Engineer: The target is an HTH hxlR-type domain-containing protein.

Target sequence: MKASAPHKDLRGSAQSPAPQPDKPGEGHTAALPHTPSNCRDISAMLARIGDKWSIQVISRLGAGPMRFSALKREVGTISQKMLTQTLRHLERDGFVTRTVTPDRPPRVDYALTPLGRDLLCPVEALAQWTLANRHRIETARAAFDAATTEP

Starting binder: PSDEPISLTEEQKDEFRRALEEGDDDMLYLAALVIVRRRAKNEAQARQLLDEFLEIRDAHRARQ

The predicted pose of the binder on its target:
Amino acid sequence: MKASAPHKDLRGSAQSPAPQPDKPGEGHTAALPHTPSNCRDISAMLARIGDKWSIQVISRLGAGPMRFSALKREVGTISQKMLTQTLRHLERDGFVTRTVTPDRPPRVDYALTPLGRDLLCPVEALAQWTLANRHRIETARAAFDAATTEP
Amino acid sequence: PSDEPISLTEEQKDEFRRALEEGDDDMLYLAALVIVRRRAKNEAQARQLLDEFLEIRDAHRARQ
Repeated sequence: MKASAPHKDLRGSAQSPAPQPDKPGEGHTAALPHTPSNCRDISAMLARIGDKWSIQVISRLGAGPMRFSALKREVGTISQKMLTQTLRHLERDGFVTRTVTPDRPPRVDYALTPLGRDLLCPVEALAQWTLANRHRIETARAAFDAATTEP
Repeated sequence: PSDEPISLTEEQKDEFRRALEEGDDDMLYLAALVIVRRRAKNEAQARQLLDEFLEIRDAHRARQ
């Protein structure tokens, strides 16, 4: 007598709607809803978010609104052209808002949107992991380099 | 009160100075982000901590 596991649909709870034919518990892994197009769109978003200028700008705006010149000074090595492009991309993605206050001359401030502020949490988590594991990465790189370095 | 002035600890300053001597400015903004988000209760405190990080960075750059 073979001990096969397939059953009639045994509803784990009697009143659950939409019973399904197969048991989800065994032989199933959590399915990731990925398609080639979906993965490409997400990869493009991650590349924009992971850009070093984007992360530096978002990090500074986490402390409050700033004008262009203050951002450029604090990020330091960024060119004016690159900061302009970075802010435009962040605004287009909904992470940053540009506000003009009618003044003489007009005052322009950049600030995080609620979506941009939400982004600080995963960025901090990644930063924390990288900082905590920096020595392990550096050790691995040094071992690789020593194994491949000429005498 | 949440308006109280805040400052980096001496340990945090020393760690940041050592990281500047060893590392790239790019990694250090991530360290500053983590510390600011853990310690600052509001934007004013976040600005105070960031200004201290910037002072240390600028002093380091002036020595090159």

Analyst: Every structure and binding effect discussed here is a computed prediction, not a measurement.

Engineer: The first mutant is L30R/A46S. Binder L30, in helix 2, rests against target A127, and binder A46, in helix 3, against target A63. In which direction does the pair push binding?

Analyst: Sharply downward, by prediction, with no reliable bound arrangement. Arginine probably puts a charge where a nonpolar side chain belongs, but the serine may also contribute.

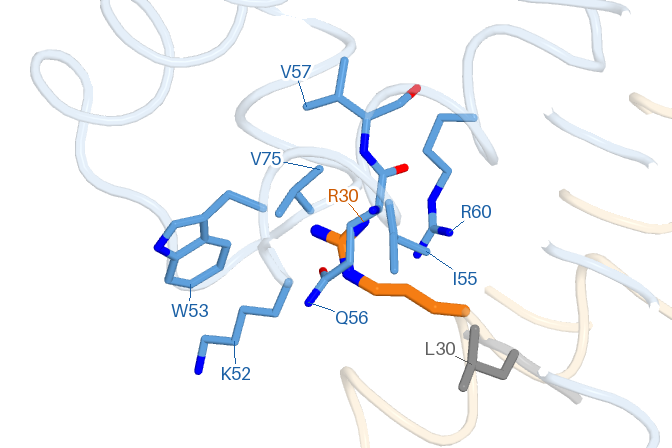
L30R overlaid on the parent's pose near target K52, I55 and Q56, with the old side chain gray, the new one orange and target residues blue. In every panel, a dashed line is a polar contact in that particular model; only those that persist from model to model count as bonds in the text.

Engineer: Binder L33 touches target V123, and binder R38 hydrogen-bonds to target Q128, both from helix 2. Can L33Y/R38L out-bind the parent sequence?

Analyst: No, it is predicted to fall far short, and its placement is uncertain. Burying tyrosine's hydroxyl or losing arginine's polar contact could each be costly.

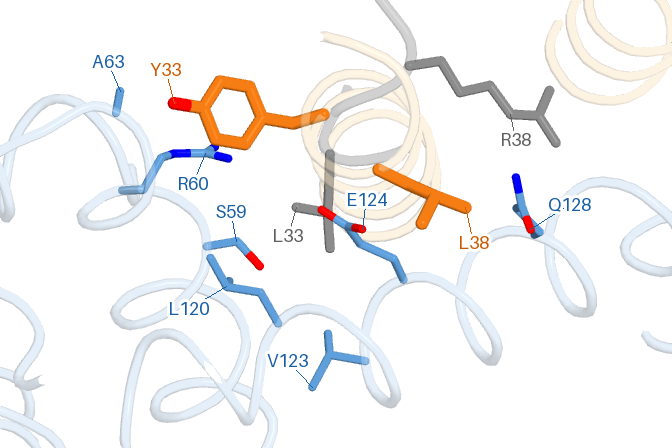
L33Y/R38L with target V123, E124 and Q128.

Engineer: L30A/L50V shortens the leucine against target A127 and a helix 3 leucine that grazes target R60 and A63. Would it hurt how the binder sticks?

Analyst: Yes, it's predicted to hurt badly, leaving no dependable complex. Smaller side chains may leave gaps, though neither substitution can be singled out.

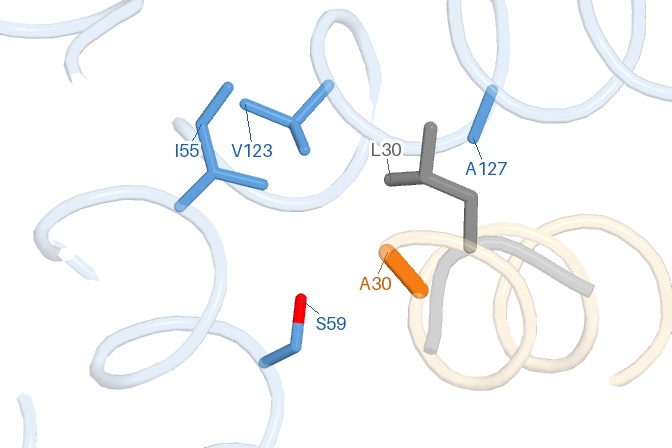
L30A with target I55, V123 and A127.

Engineer: Binder E43, in helix 3, lies against target A63 and G64 and forms a salt bridge with target R117. What verdict would you give E43P?

Analyst: Unfavourable; predicted binding goes down. Proline only brushes target A63. Losing the charge pair and close packing is a likely cause.

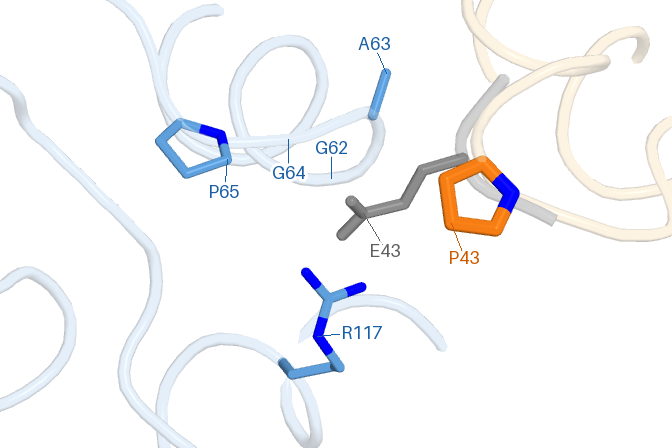
E43P with target A63, G64 and R117.

Engineer: Which way does L30K alone move binding, replacing the leucine against target A127?

Analyst: Steeply downward in the prediction, with no clear docking position. This isolates binder position 30, and suggests that a charged group is poorly tolerated against that nonpolar surface.

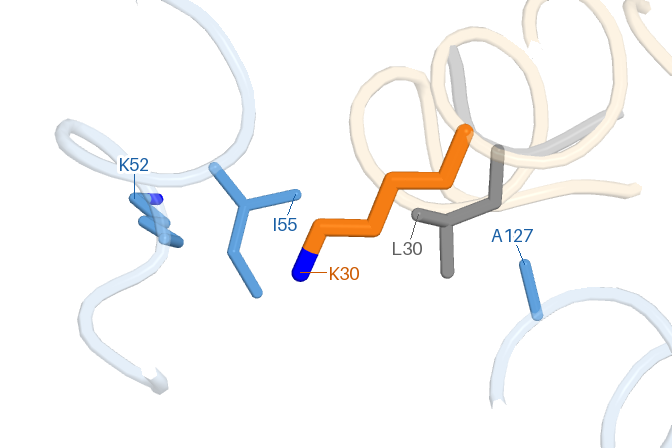
L30K overlaid on the parent's pose near target K52, I55 and A127.

Engineer: L33F puts an aromatic ring where leucine touches target V123. Can this mutant out-bind the parent sequence?

Analyst: Yes, it is predicted to. Binder F33 keeps target V123 and also reaches S59, L120, E124 and A127, so the broad ring probably fills the space between target helices more fully. Elsewhere, binder Y29 gains contact with target R60, while binder R38 loses its hydrogen bond to target Q128. L33F joins the parent sequence.

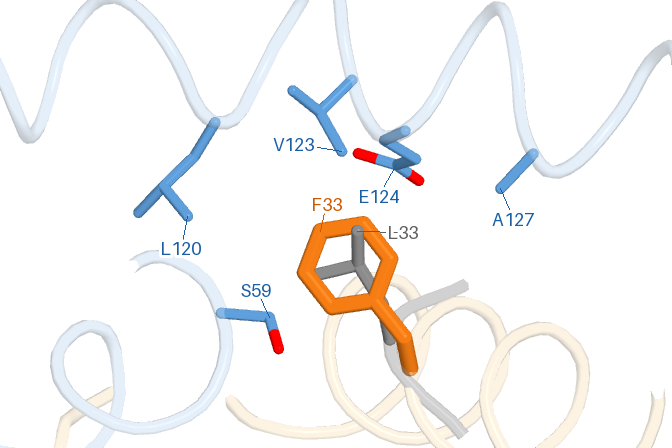
L33F with target S59, L120, V123, E124 and A127.

Engineer: Binder R37, in helix 2, lies along target L120 and forms a salt bridge with target E124. Would R37K hurt?

Analyst: Yes, it's predicted to. Yet lysine keeps those contacts, binder E22 gains a salt bridge to target R134, and binder Y29 hydrogen-bonds to the backbone of target Q56. The contacts don't explain the decline.

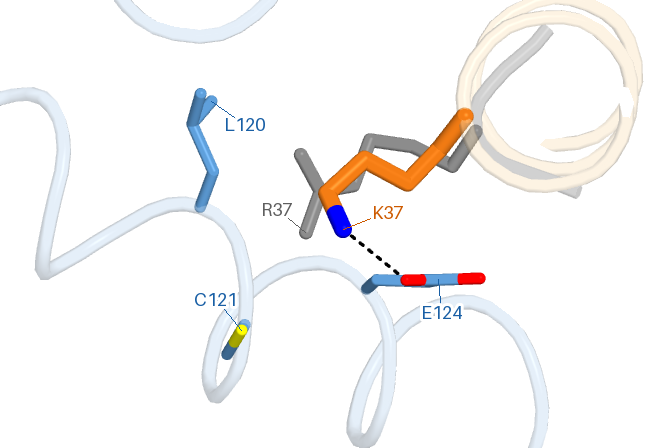
R37K with target L120, C121 and E124.

Engineer: F33L/E43A replaces the ring beside target S59 and V123 and the glutamate paired with target R117. What's your verdict?

Analyst: Very unfavourable; predicted binding drops, and no trustworthy complex emerges. This is the starting binder plus E43A, which points to the glutamate's importance. Its salt bridge can't be the whole explanation, since E43P loses that too and still docks.

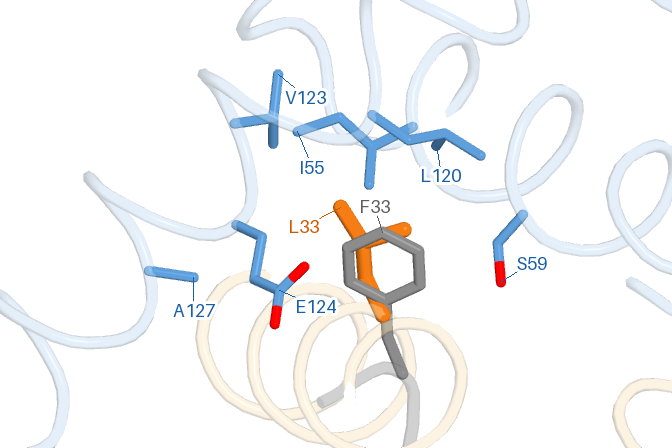
F33L with target S59, L120 and V123.

Engineer: Binder V34, in helix 2, meets target A127, Q128 and L131, while binder L54, in helix 3, leans on target E74. Where does V34T/L54Y send binding?

Analyst: Far downward, as modelled, with no settled placement. Threonine brings a hydroxyl to a largely nonpolar patch and tyrosine adds bulk; either might be responsible.

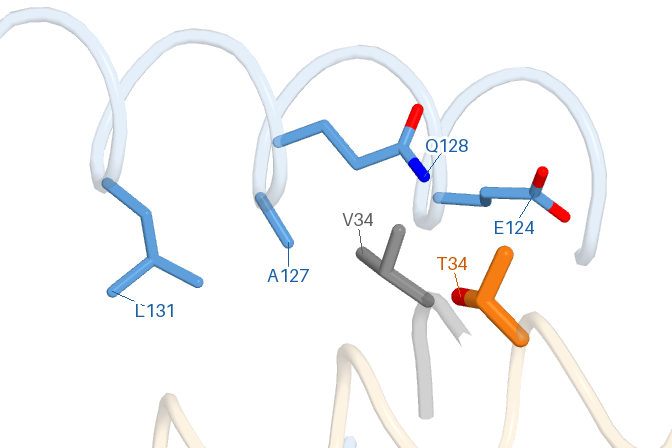
V34T with target A127, Q128 and L131.

Engineer: Binder F33 spans target S59, L120, V123, E124 and A127. Can F33I beat the parent sequence?

Analyst: No, its predicted binding falls short. Isoleucine retains only target S59. It is hydrophobic too, but shorter and branched near the backbone, so it probably lacks the ring's reach.

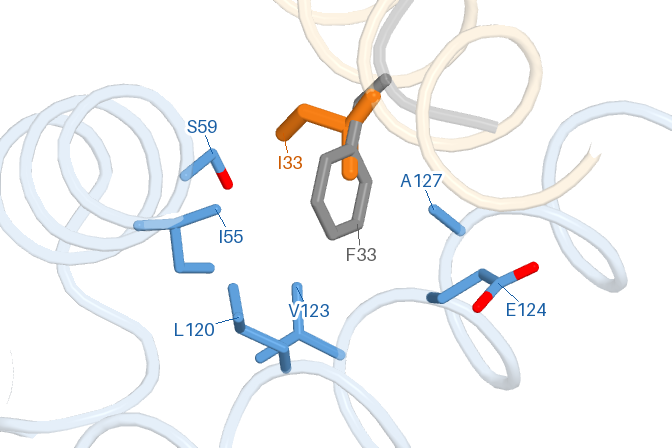
F33I with target S59, V123 and A127.

Engineer: Binder R47, in helix 3, forms a salt bridge with target E74. Would R47Q weaken the binder's hold?

Analyst: Yes, a large loss is predicted. Glutamine gives up the bridge and merely skims target R60. Contacts shift elsewhere: binder Y29 leaves target R60 and binder L30 leaves target T130, while binder D26 meets target K52 and Q56, and binder E22 pairs with target R134. Binder D51 also escapes the like charge of target E74. These gains apparently can't replace a bridge that may hold helix 3 in position.

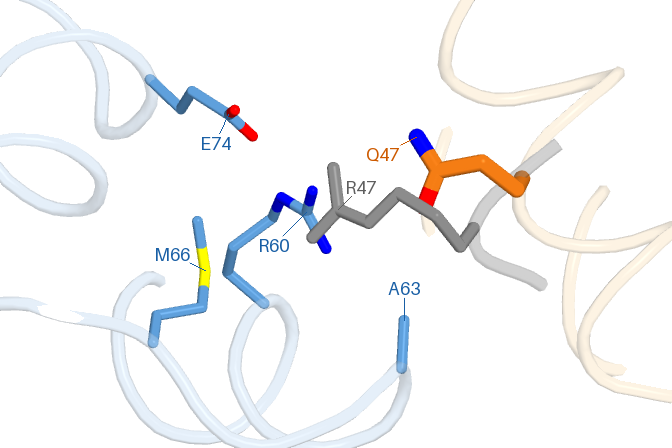
R47Q with target R60 and E74.

Engineer: Binder L30 now sits against target A127, T130 and L131, and binder R37 pairs with target E124. How do you judge L30F/R37M?

Analyst: Strongly unfavourable for predicted binding, with the bound geometry unresolved. The ring may crowd its site, and methionine cannot form a salt bridge, but their effects can't be separated.

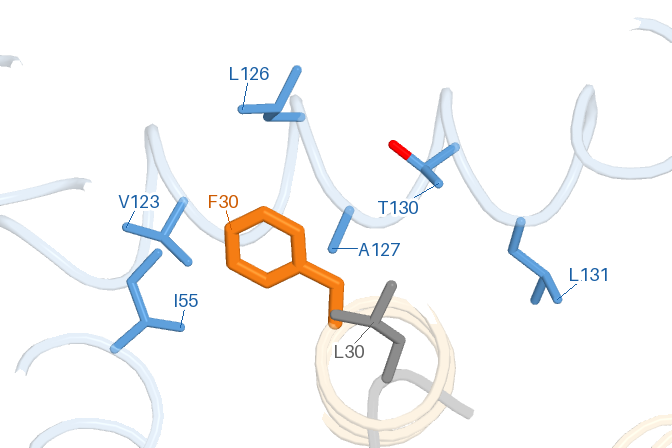
L30F with target A127, T130 and L131.

Engineer: Binder E43 pairs with target R117. Binder R57, in helix 3, hydrogen-bonds to the backbone of target R73 and E74, near the like-charged target R60. In which direction does E43H/R57Q push binding?

Analyst: Downward, by prediction. Histidine stays against target A63 and G64 without the salt bridge, and glutamine finds no lasting partner. Those losses probably outweigh new contacts from binder D26 to target K52 and from binder Y29 to the backbone of target G76.

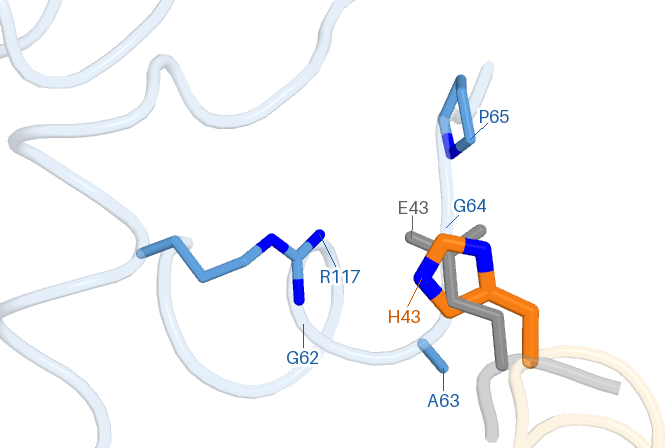
E43H with target A63, G64 and R117.

Engineer: Binder Y29, in helix 2, contacts target Q56 and R60, while binder L50 hardly reaches target R60 and A63. Can Y29F/L50W out-bind the parent sequence?

Analyst: Yes, by a wide predicted margin. Binder F29 nestles against target I55, Q56, S59 and R60, and binder W50 lies against that same arginine. Dropping the hydroxyl may let the ring settle closer, while tryptophan offers arginine a broad face. Neither earns the credit alone, and both are carried forward.

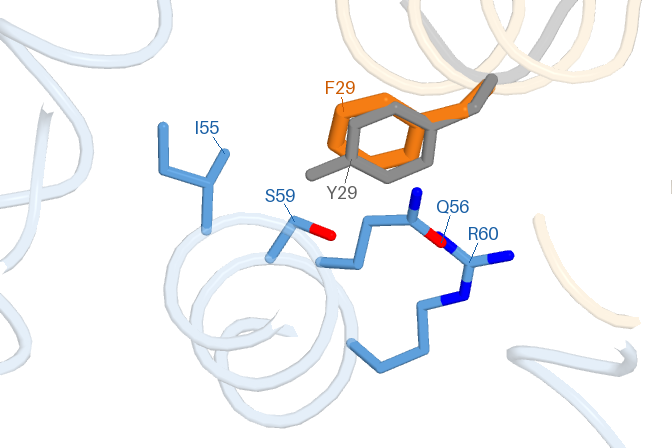
Y29F with target I55, Q56, S59 and R60.

Engineer: In helix 2, binder M27 touches target L131 and R134, and binder A31 just grazes that leucine. Would M27Y/A31L hurt?

Analyst: No, it's actually expected to help. Tyrosine keeps methionine's partners, and the new leucine still only brushes target L131. Larger side chains might cover more surface, but the contacts give no clear reason. Both enter the parent sequence.

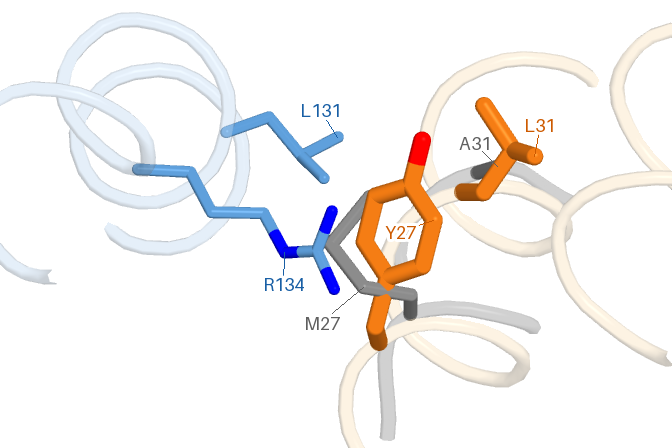
M27Y/A31L with target L131 and R134.

Engineer: Binder A46 rests on target A63, and binder L54 on target E74. What verdict does A46V/L54E get?

Analyst: Unfavourable; computed binding goes down. Valine touches target G62 and A63. Glutamate forms a salt bridge with target R60 but sits near the negative target E74, and binder R57 loses its hydrogen bond to the backbone of target R73. Repulsion is plausible, though valine's bulk could matter too.

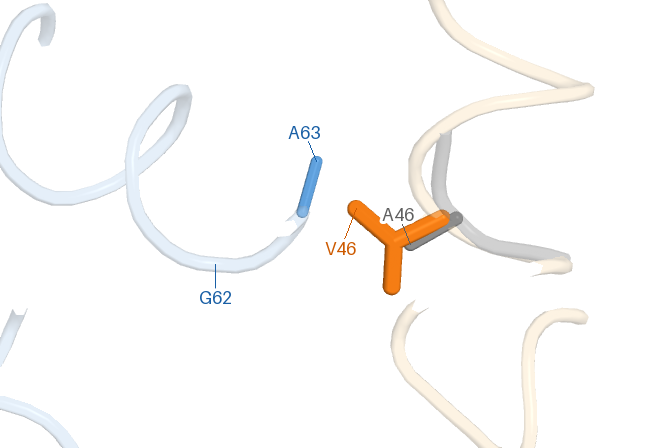
A46V with target G62 and A63.

Engineer: Binder F29 covers target I55, Q56, S59 and R60, and binder E43 still pairs with target R117. Which way does F29L/E43P move binding?

Analyst: Downward, as modelled. Leucine keeps only target Q56, and proline only target A63. Binder W50 gains target S59, but binder F33 loses target A127. E43P is unfavourable alone in the starting binder, so the ring's share of this loss is uncertain.

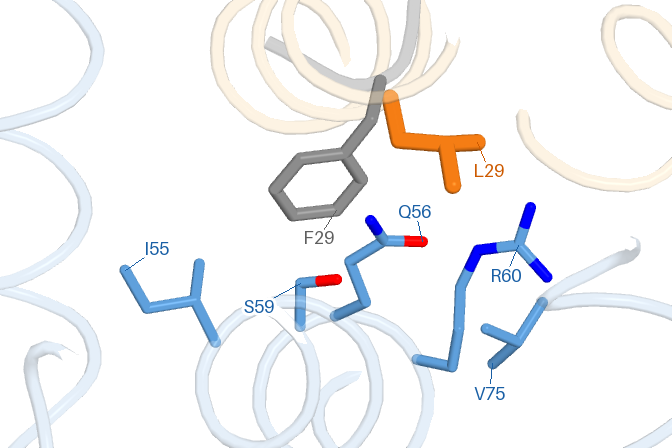
F29L with target I55, Q56, S59 and R60.

Engineer: F33L alone removes the ring touching target S59, L120, V123, E124 and A127. Can it out-bind the parent sequence?

Analyst: No, the prediction is roughly a tie, and F33 stays. Leucine touches only target S59, so the contacts don't account for this. Since phenylalanine helps in the starting binder, the substitutions adopted since may make it less necessary.

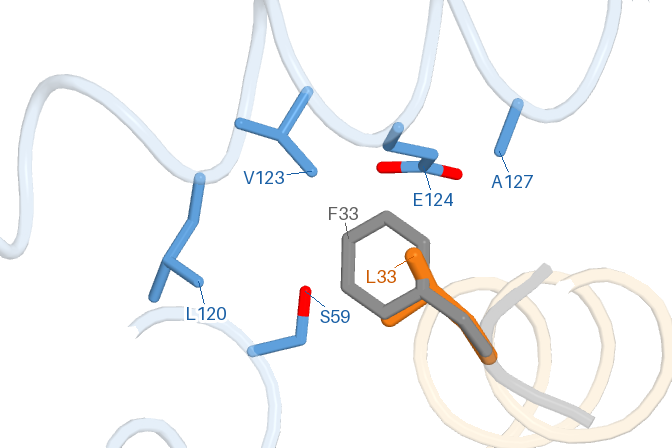
F33L with target S59, L120, V123, E124 and A127.

Engineer: Which design comes out best overall?

Analyst: The one carrying M27Y/Y29F/A31L/L33F/L50W. It is predicted to bind far better than the start, with a confidently modelled interface.

Final sequence: PSDEPISLTEEQKDEFRRALEEGDDDYLFLLAFVIVRRRAKNEAQARQLWDEFLEIRDAHRARQ

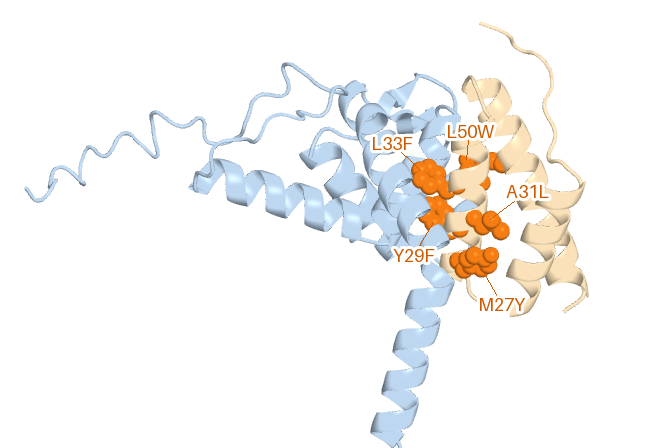
The whole final complex, with the target pale blue, the binder pale orange and side chains that differ from the start as orange spheres.

Engineer: So what does this target want from a binder?

Analyst: The predictions favour a nonpolar face on binder helix 2, with L30 and V34 against target A127 and L131, and F33 beside target L120 and V123. At position 33, isoleucine does worse, while leucine does about as well in the final design. They also favour binder F29 with W50 around target R60, and binder Y27 with L31 near target L131, each supported only as a pair.

Around that face, they favour complementary charges: binder R47 with target E74, binder E43 with target R117, and binder R37 with target E124, where lysine is a poorer substitute.

The clearest things to avoid are a positive charge at binder position 30, glutamine at 47 and proline at 43. Resizing L30, adding polarity at 34 or placing an acid near target E74 also looks risky, though that evidence comes only from paired substitutions.